An aspartate on a helix of the target, the Mug135-like C-terminal domain-containing protein from Mycena albidolilacea, marks the site examined here. Other charged residues line the same helix, and nearby loops offer hydrophobic side chains and exposed backbone. The binder is a nanobody of 120 residues. All structures and binding outcomes below are computational estimates, and none has been measured.

Target sequence: MCEKAIMELVGGPGAMPAWFQAWNANEFQPLKDAVDAIRIDLATFRAQFANGRCATGHQAPFEVVLFVSGDDPTGAPHNLTAIQNATDITLLSPAELTSYLMGYGLSAQGNPVVRTRRLARHIGYFGLLRI

Starting nanobody: QVQLQESGGGLVQPGGSLRLSCTASESFAYFRALGWYRQISGKERELVARIYYVNGITDYSDSVKGRFTITRDNTKNTVYLQMNSLKRGDTAVYYCNAEKSRFSSSRDIWGQGTQVTVSS

Computed backbone of the complex, before any changes:
């Protein structure tokens, strides 16, 4: 359904009938949200899979794994240090480690070893970490 | 079907204080930012305060800096707006907002609004 054409026919959001507003809220917007979630999940899975094939990341850098919001951790407003290899994971400051874990919807609790391993596994790296 | 539930609006005298709350039906991790907008009668909706989820950086409109404070409780999926030193010009409908990233094709989620009236 063309959202733009519907808006033009009914004179914009403020003029929309109650039945259309209910349909949009209960049917259309949930569908859009589901599609967005699938797009983010697919991009995330692809990056995680690629990173699992990169060994330590020193020969071919790890790909960025999107936050659950769909944001790039290295882009604005987050501006986090990129994780390109296994060493980069271990060199994150405690604050950046917390930010990564929060953006991935993961617990930020635990000692540094537990927290670092949690992040590594989420981005697709299951190898050794020199913590 | 993310929903935002607002509370805490009402009538208050000039110089008074009020705390608004907004609870989301799912984790804040799915949003770039959470915040409050207001619509003063006869004007367009304007940003009041915003907090970015990951880094906690806050953004305030100039008209409320120093008087309003946005905070959050991620364990309760709730964001708060503490409004101090309220002025008659703060009278408006206040809306909670959850901001989506541009990667998402969906746009922002809005609450239904809560009235704040500053009057003697």
């Amino acid at each position: 359904m063309c959202e733009k054409a519907i808006m033009e026919l009914v004179g914009g959001p403020g003029a929309m009938p109650a039945w259309f507003q209910a349909w949009n809220a209960n049917e259309f917007q949930p569908l859009k949200d589901a599609v967005d979630a699938i797009r983010i999940d697919l991009a995330t899975f692809r990056a995680q899979f690629a990173n699992g094939r990169c060994a330590t990341g020193h020969q071919a850098p790890f790909e960025v794994v999107l936050f659950v919001s769909g944001d790039d951790p290295t882009g604005a407003p987050h501006n986090l240090t990129a994780i390109q290899n296994a060493t980069d994971i271990t060199l994150l400051s405690p604050a950046e480690l917390t930010s990564y874990l929060m953006g991935y919807g993961l617990s930020a609790q635990g000692n540094p070893v537990v927290r670092t391993r949690r992040l590594a596994r989420h981005i697709g790296y299951f190898g050794l970490l020199r913590i | 079907q993310v929903q935002l539930q607002e509370s805490g609006g009402g009538l208050v005298q000039p110089g008074g204080s009020l705390r608004l709350s907004c609870t989301a039906s799912e984790s804040f991790a799915y949003f770039r930012a959470l915040g409050w907008y207001r619509q003063i009668s006869g004007k367009e909706r304007e940003l009041v305060a915003r907090i970015y989820y990951v880094n906690g950086i806050t953004d305030y409109s100039d008209s409320v800096k120093g008087r309003f404070t946005i905070t959050r409780d991620n364990t309760k999926n709730t964001v708060y707006l503490q409004m101090n030193s309220l002025k008659r010009g703060d009278t408006a409908v206040y809306y909670c907002n959850a901001e989506k990233s541009r990667f998402s094709s969906s746009r922002d989620i809005w609450g239904q609004g809560t009235q704040v009236t500053v009057s003697s």

At the start, the nanobody's CDR3 hydrogen bonds to that aspartate, target D36, through S104 and S105, while its F103 lies between the helix and a loop. CDR1 and CDR2 meet the target's loops and a second helical stretch. Each step alters the working design, the best variant found up to that point.

The first step makes the substitutions S101G and S105T in CDR3, and this variant is predicted to bind the target better. Glycine gives up the serine's hydrogen bond to the backbone of target S69. Threonine keeps the hydrogen bonds to target D36 and, with its extra methyl group, also packs against it, while binder R107 settles against target Q29. Added packing or a freer backbone could be responsible. Both substitutions are carried forward.

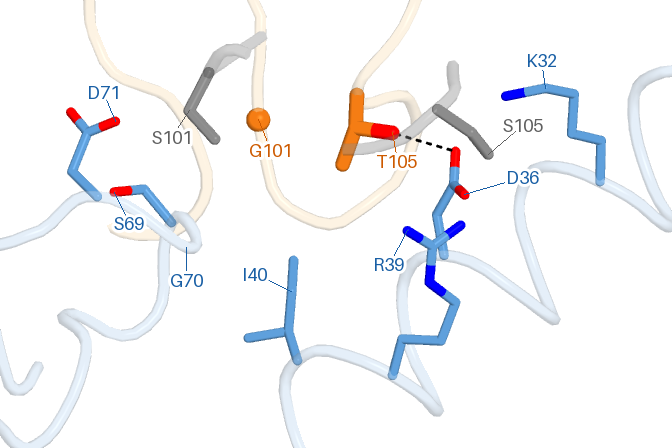
S105T and S101G near target D36, R39 and S69, with old side chains in gray, new ones in orange and target residues in blue. Each close-up shows one of several predicted models, with close polar atoms joined by dashes; a bond that most other predictions lack is treated as absent in the text.

The second step pairs R32V in CDR1 with S104N in CDR3. Predicted affinity drops sharply. Binder R32 forms a salt bridge with target D71 and rests on P77, whereas S104 only grazes target D33 and D36. The variant cannot be placed reliably on the target. The lost charge pair is the likelier cause, and neither substitution is kept.

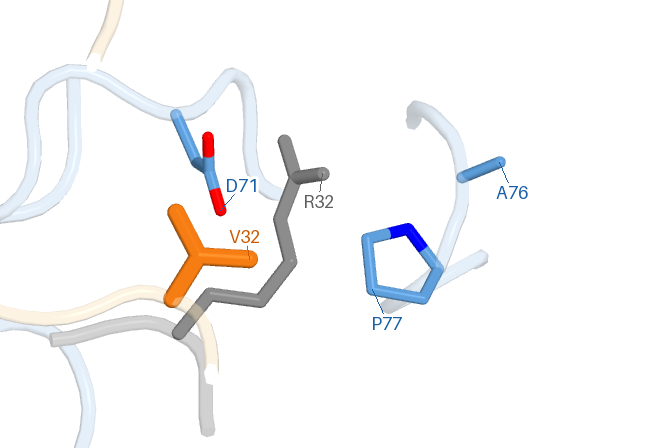
R32V beside target D71, A76 and P77.

Should Y30S in CDR1 and V54Y in CDR2 be adopted, the target is expected to be held far more weakly. In the working design, Y30 lies against target V68, and V54 fits among target F67, H78 and S99. No dependable arrangement emerges for the variant. Tyrosine may crowd the valine's niche, although the change at position 30 could also contribute. The pair is discarded.

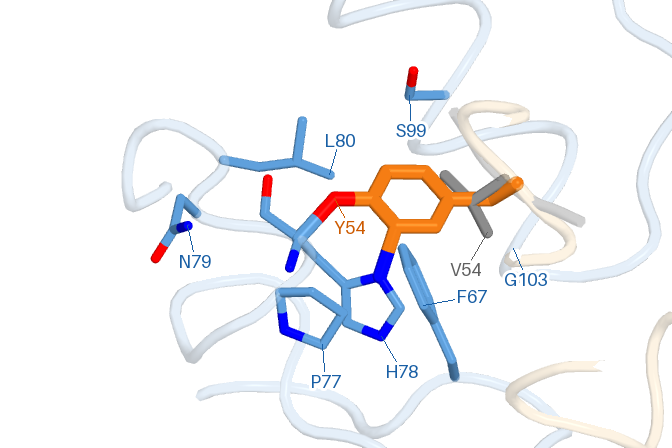
V54Y among target F67, H78 and S99.

The fourth step combines F31I in CDR1 with S106T in CDR3, and the variant is modelled as binding much worse. Binder position 31 loses a marginal contact with target S69. Position 106 trades a hydrogen bond to target K32 for a bond and packing with target D33. These modest changes do not explain so large a loss. The working design stands.

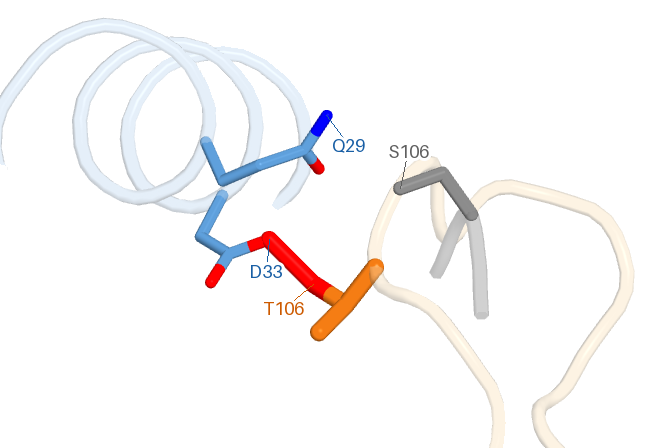
S106T near target Q29 and D33, with the old binder superimposed on the new pose.

For the binder's R32K and S106P variant, predicted affinity falls steeply. Its placement is too uncertain to show what replaces the salt bridge to target D71 or the serine's hydrogen bond to target K32. Lysine retains the charge but lacks arginine's reach and flat guanidinium group, while proline removes a hydroxyl and restricts the backbone. Either could matter, and both are dropped.

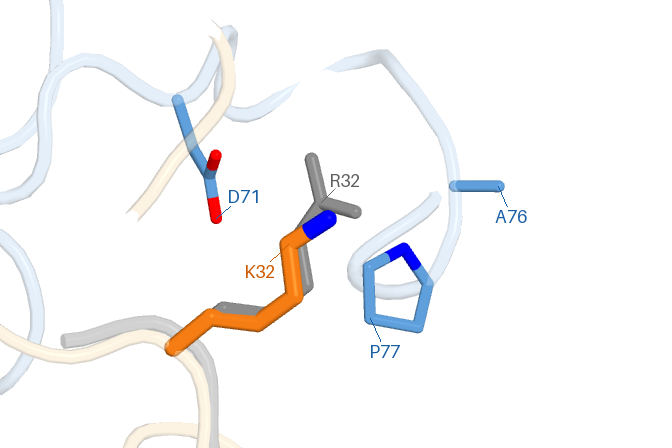
R32K beside target D71, A76 and P77.

If R32F is made alone, the computed hold on the target is far weaker. Phenylalanine might pack against target P77 but cannot form a salt bridge with D71, and no convincing complex is obtained. This step isolates binder position 32 and suggests that hydrophobic bulk cannot replace the charge pair. Arginine stays.

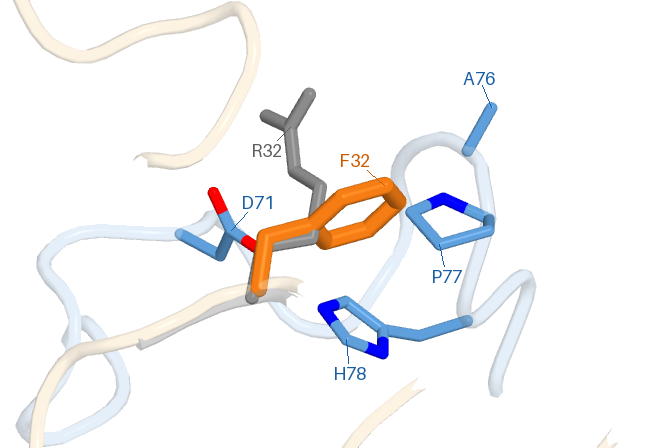
R32F near target D71, P77 and H78, with the variant superimposed on the earlier design's pose.

The seventh step, Y30W, gives a nanobody predicted to bind much worse. Where tyrosine packs against target V68, tryptophan only brushes V68 and S69. New hydrogen bonds appear elsewhere, from binder R102 to the backbone of target A76 and from the binder's T105 backbone to target K32. The larger ring may shift how the nanobody sits, though the contacts leave the cause unclear. The substitution is rejected.

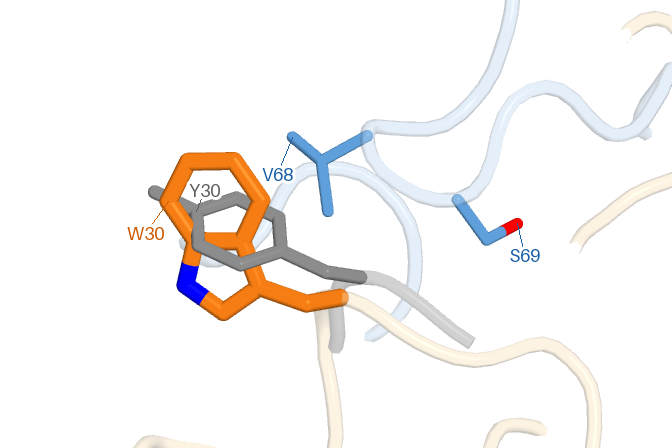
Y30W beside target V68 and S69.

With A29P in CDR1 and R107I in CDR3, predicted affinity goes down substantially. Proline turns light contacts into a backbone hydrogen bond with target S69 and packing against G105. Isoleucine, however, forfeits arginine's salt bridge with target D33 and its hydrogen bond and packing with Q29. Binder T105 also loses its bonds to target D36, which pairs with binder R102 instead. Disruption along the acidic helix plausibly outweighs the gains, and the pair is set aside.

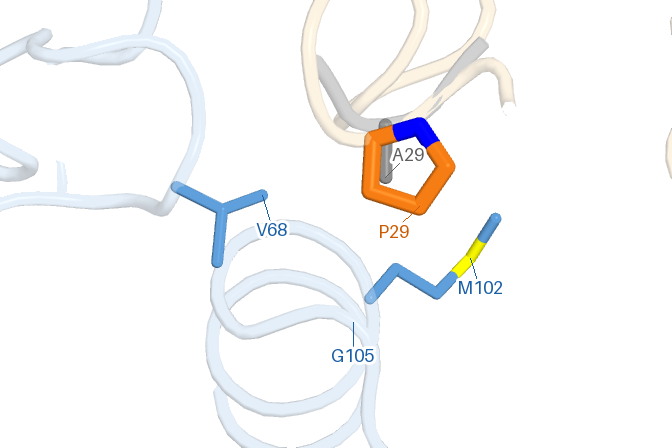
A29P near target V68, M102 and G105.

Should Y53Q in CDR2 be adopted with S106T, the target is predicted to be held much more loosely. The original tyrosine covers target M102, and the serine bonds to target K32; the variant's contacts cannot be assigned with confidence. Losing aromatic packing against methionine may be costly, but S106T also appears in the fourth step and remains a suspect. Neither is retained.

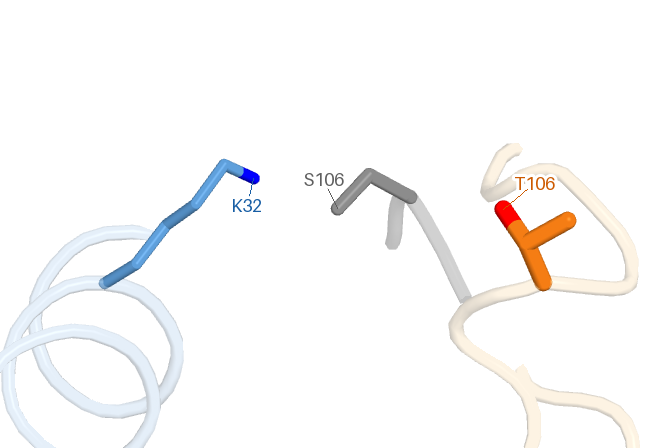
S106T beside target K32, with the variant overlaid on the earlier design's pose.

The tenth step introduces Y30R in CDR1 and K100R in CDR3, and the variant is computed to bind better. Binder K100 has no stable partner, whereas R100 forms a salt bridge with target D33. Binder R30 only skims target V68 and S69, giving up the tyrosine's packing. The new charge pair is the more evident explanation, although it is not tested alone. Both arginines join the working design.

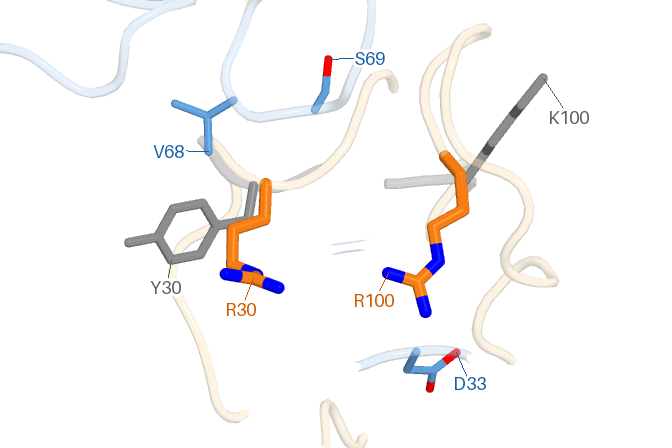
Y30R and K100R with target D33, V68 and S69.

For Y52S in CDR2 together with the reversion T105S, predicted affinity declines greatly. Serine at binder position 52 hardly reaches target P77, on which the tyrosine rests. Position 105 keeps its hydrogen bonds to target D36, yet binder G101 loses a backbone bond with target S69, and F103 loses its bond to target R39 and its packing against A43. The smaller side chains may loosen the interface beyond their own sites. The working design is unchanged.

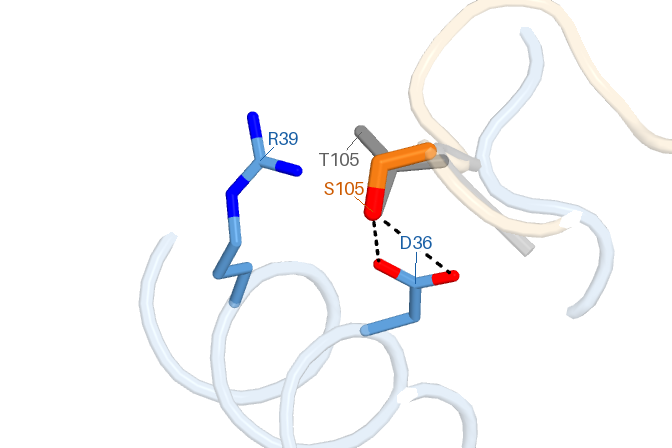
T105S beside target D36 and R39.

If F103L and S106D are adopted in CDR3, the modelled grip on the target weakens. Binder F103 contacts target R39, I40, A43, L66 and G70, while leucine retains only L66. Binder S106 by now hydrogen bonds to target D33 and D36; aspartate makes no lasting contact, as expected between like charges. Gains by CDR1 at target V68 and S69 apparently do not compensate, and the pair is dropped.

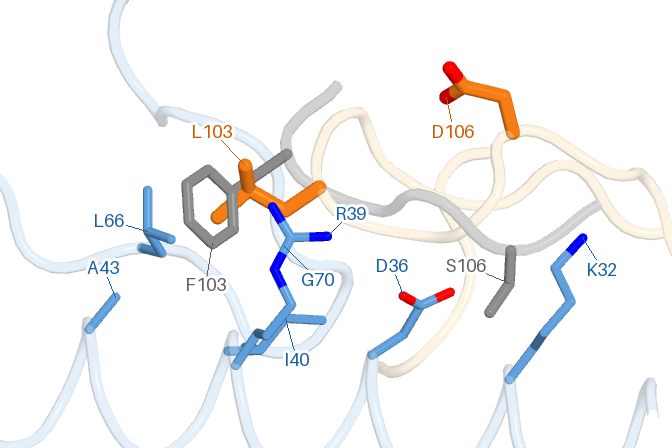
F103L and S106D among target D36, R39, I40 and L66.

The thirteenth step tests R30L with S106R, and the variant is expected to bind worse. Leucine, like arginine, only brushes target V68 and S69. Binder R106 lies against target D33 and D36 but loses the serine's hydrogen bonds without forming a salt bridge, while F103 loses packing against target R39, I40 and A43. Complementary charge may not help where a long side chain fits poorly. Neither substitution is kept.

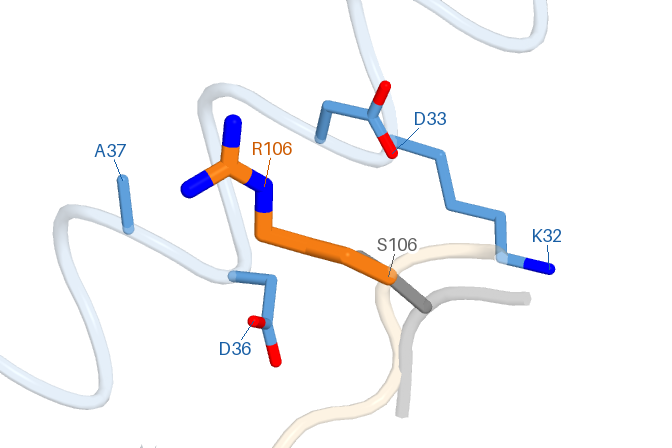
S106R near target K32, D33 and D36.

With Y53V and F103D, predicted affinity is far lower. Valine scarcely reaches target M102. Aspartate preserves the backbone hydrogen bond to target R39 but loses the phenylalanine's packing and its backbone bond with target G70. Both substitutions remove an aromatic ring from a hydrophobic surface, so either may account for the loss. The rings remain in the working design.

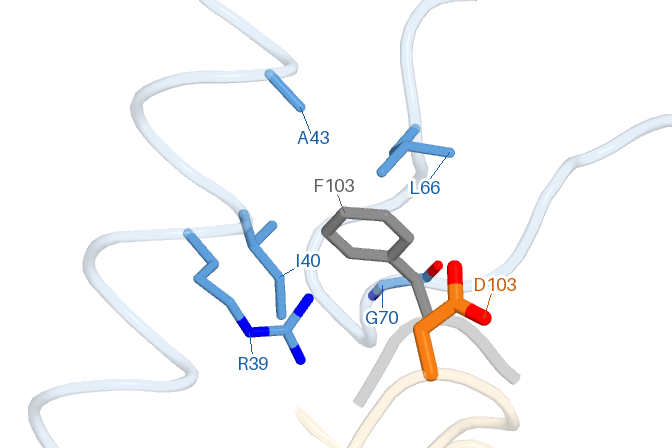
F103D among target R39, I40, A43, L66 and G70.

Should S104Y be adopted in CDR3, the target is predicted to be held more tightly. Serine offers a hydrogen bond to target D36, whereas tyrosine packs against D33, D36, A37 and I40 on the target's helix and S69 and G70 on its loop. Binder R102 gains a backbone bond with target G70, although F103 and R32 give up some packing. This substitution alone produces the gain, probably by filling the space between helix and loop, and it is kept.

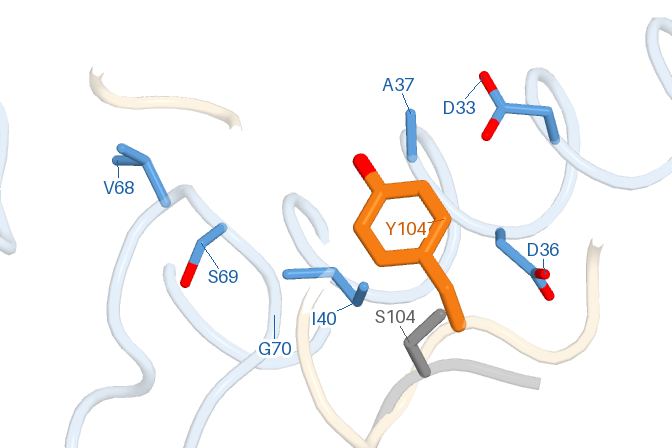
S104Y among target D33, D36, A37, I40, S69 and G70.

The best design overall carries Y30R, K100R, S101G, S104Y and S105T. Its interface is confidently modelled, and it is predicted to bind far better than the starting nanobody.

Final sequence: QVQLQESGGGLVQPGGSLRLSCTASESFARFRALGWYRQISGKERELVARIYYVNGITDYSDSVKGRFTITRDNTKNTVYLQMNSLKRGDTAVYYCNAERGRFYTSRDIWGQGTQVTVSS

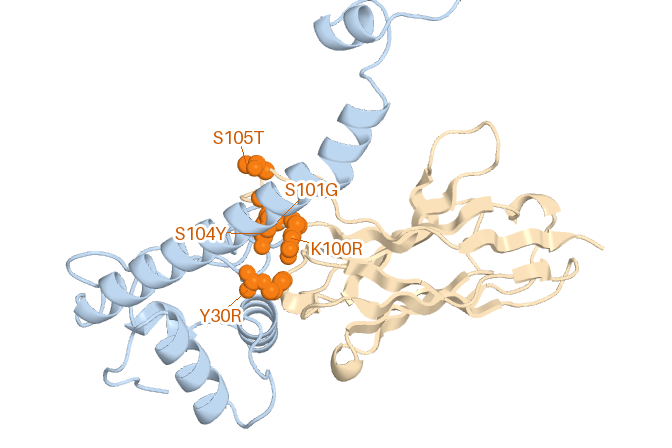
The final complex, with the target in pale blue, the binder in pale orange and side chains that differ from the start as orange spheres.

The predictions favor a binder that places aromatic rings, F103 and Y104, between the target's helix and its L66 to G70 loop, while the backbone of binder residues 101 to 103 hydrogen bonds to that loop. Arginines meet the surrounding acids: binder R32 pairs with target D71, R100 with D33 and, in the final model, R30 with D41. Small hydroxyl side chains at binder positions 105 and 106 suit target D36 and D33, and R107 rests against target Q29. In CDR2, Y53 covers target M102 and the compact V54 sits among target F67, H78 and S99.

Single substitutions argue most directly for tyrosine at binder position 104 and against phenylalanine at 32 or tryptophan at 30. With less certainty, the paired substitutions argue against shrinking the aromatics at 52, 53 and 103, enlarging 54, removing the arginine at 107, or placing either charge at 106.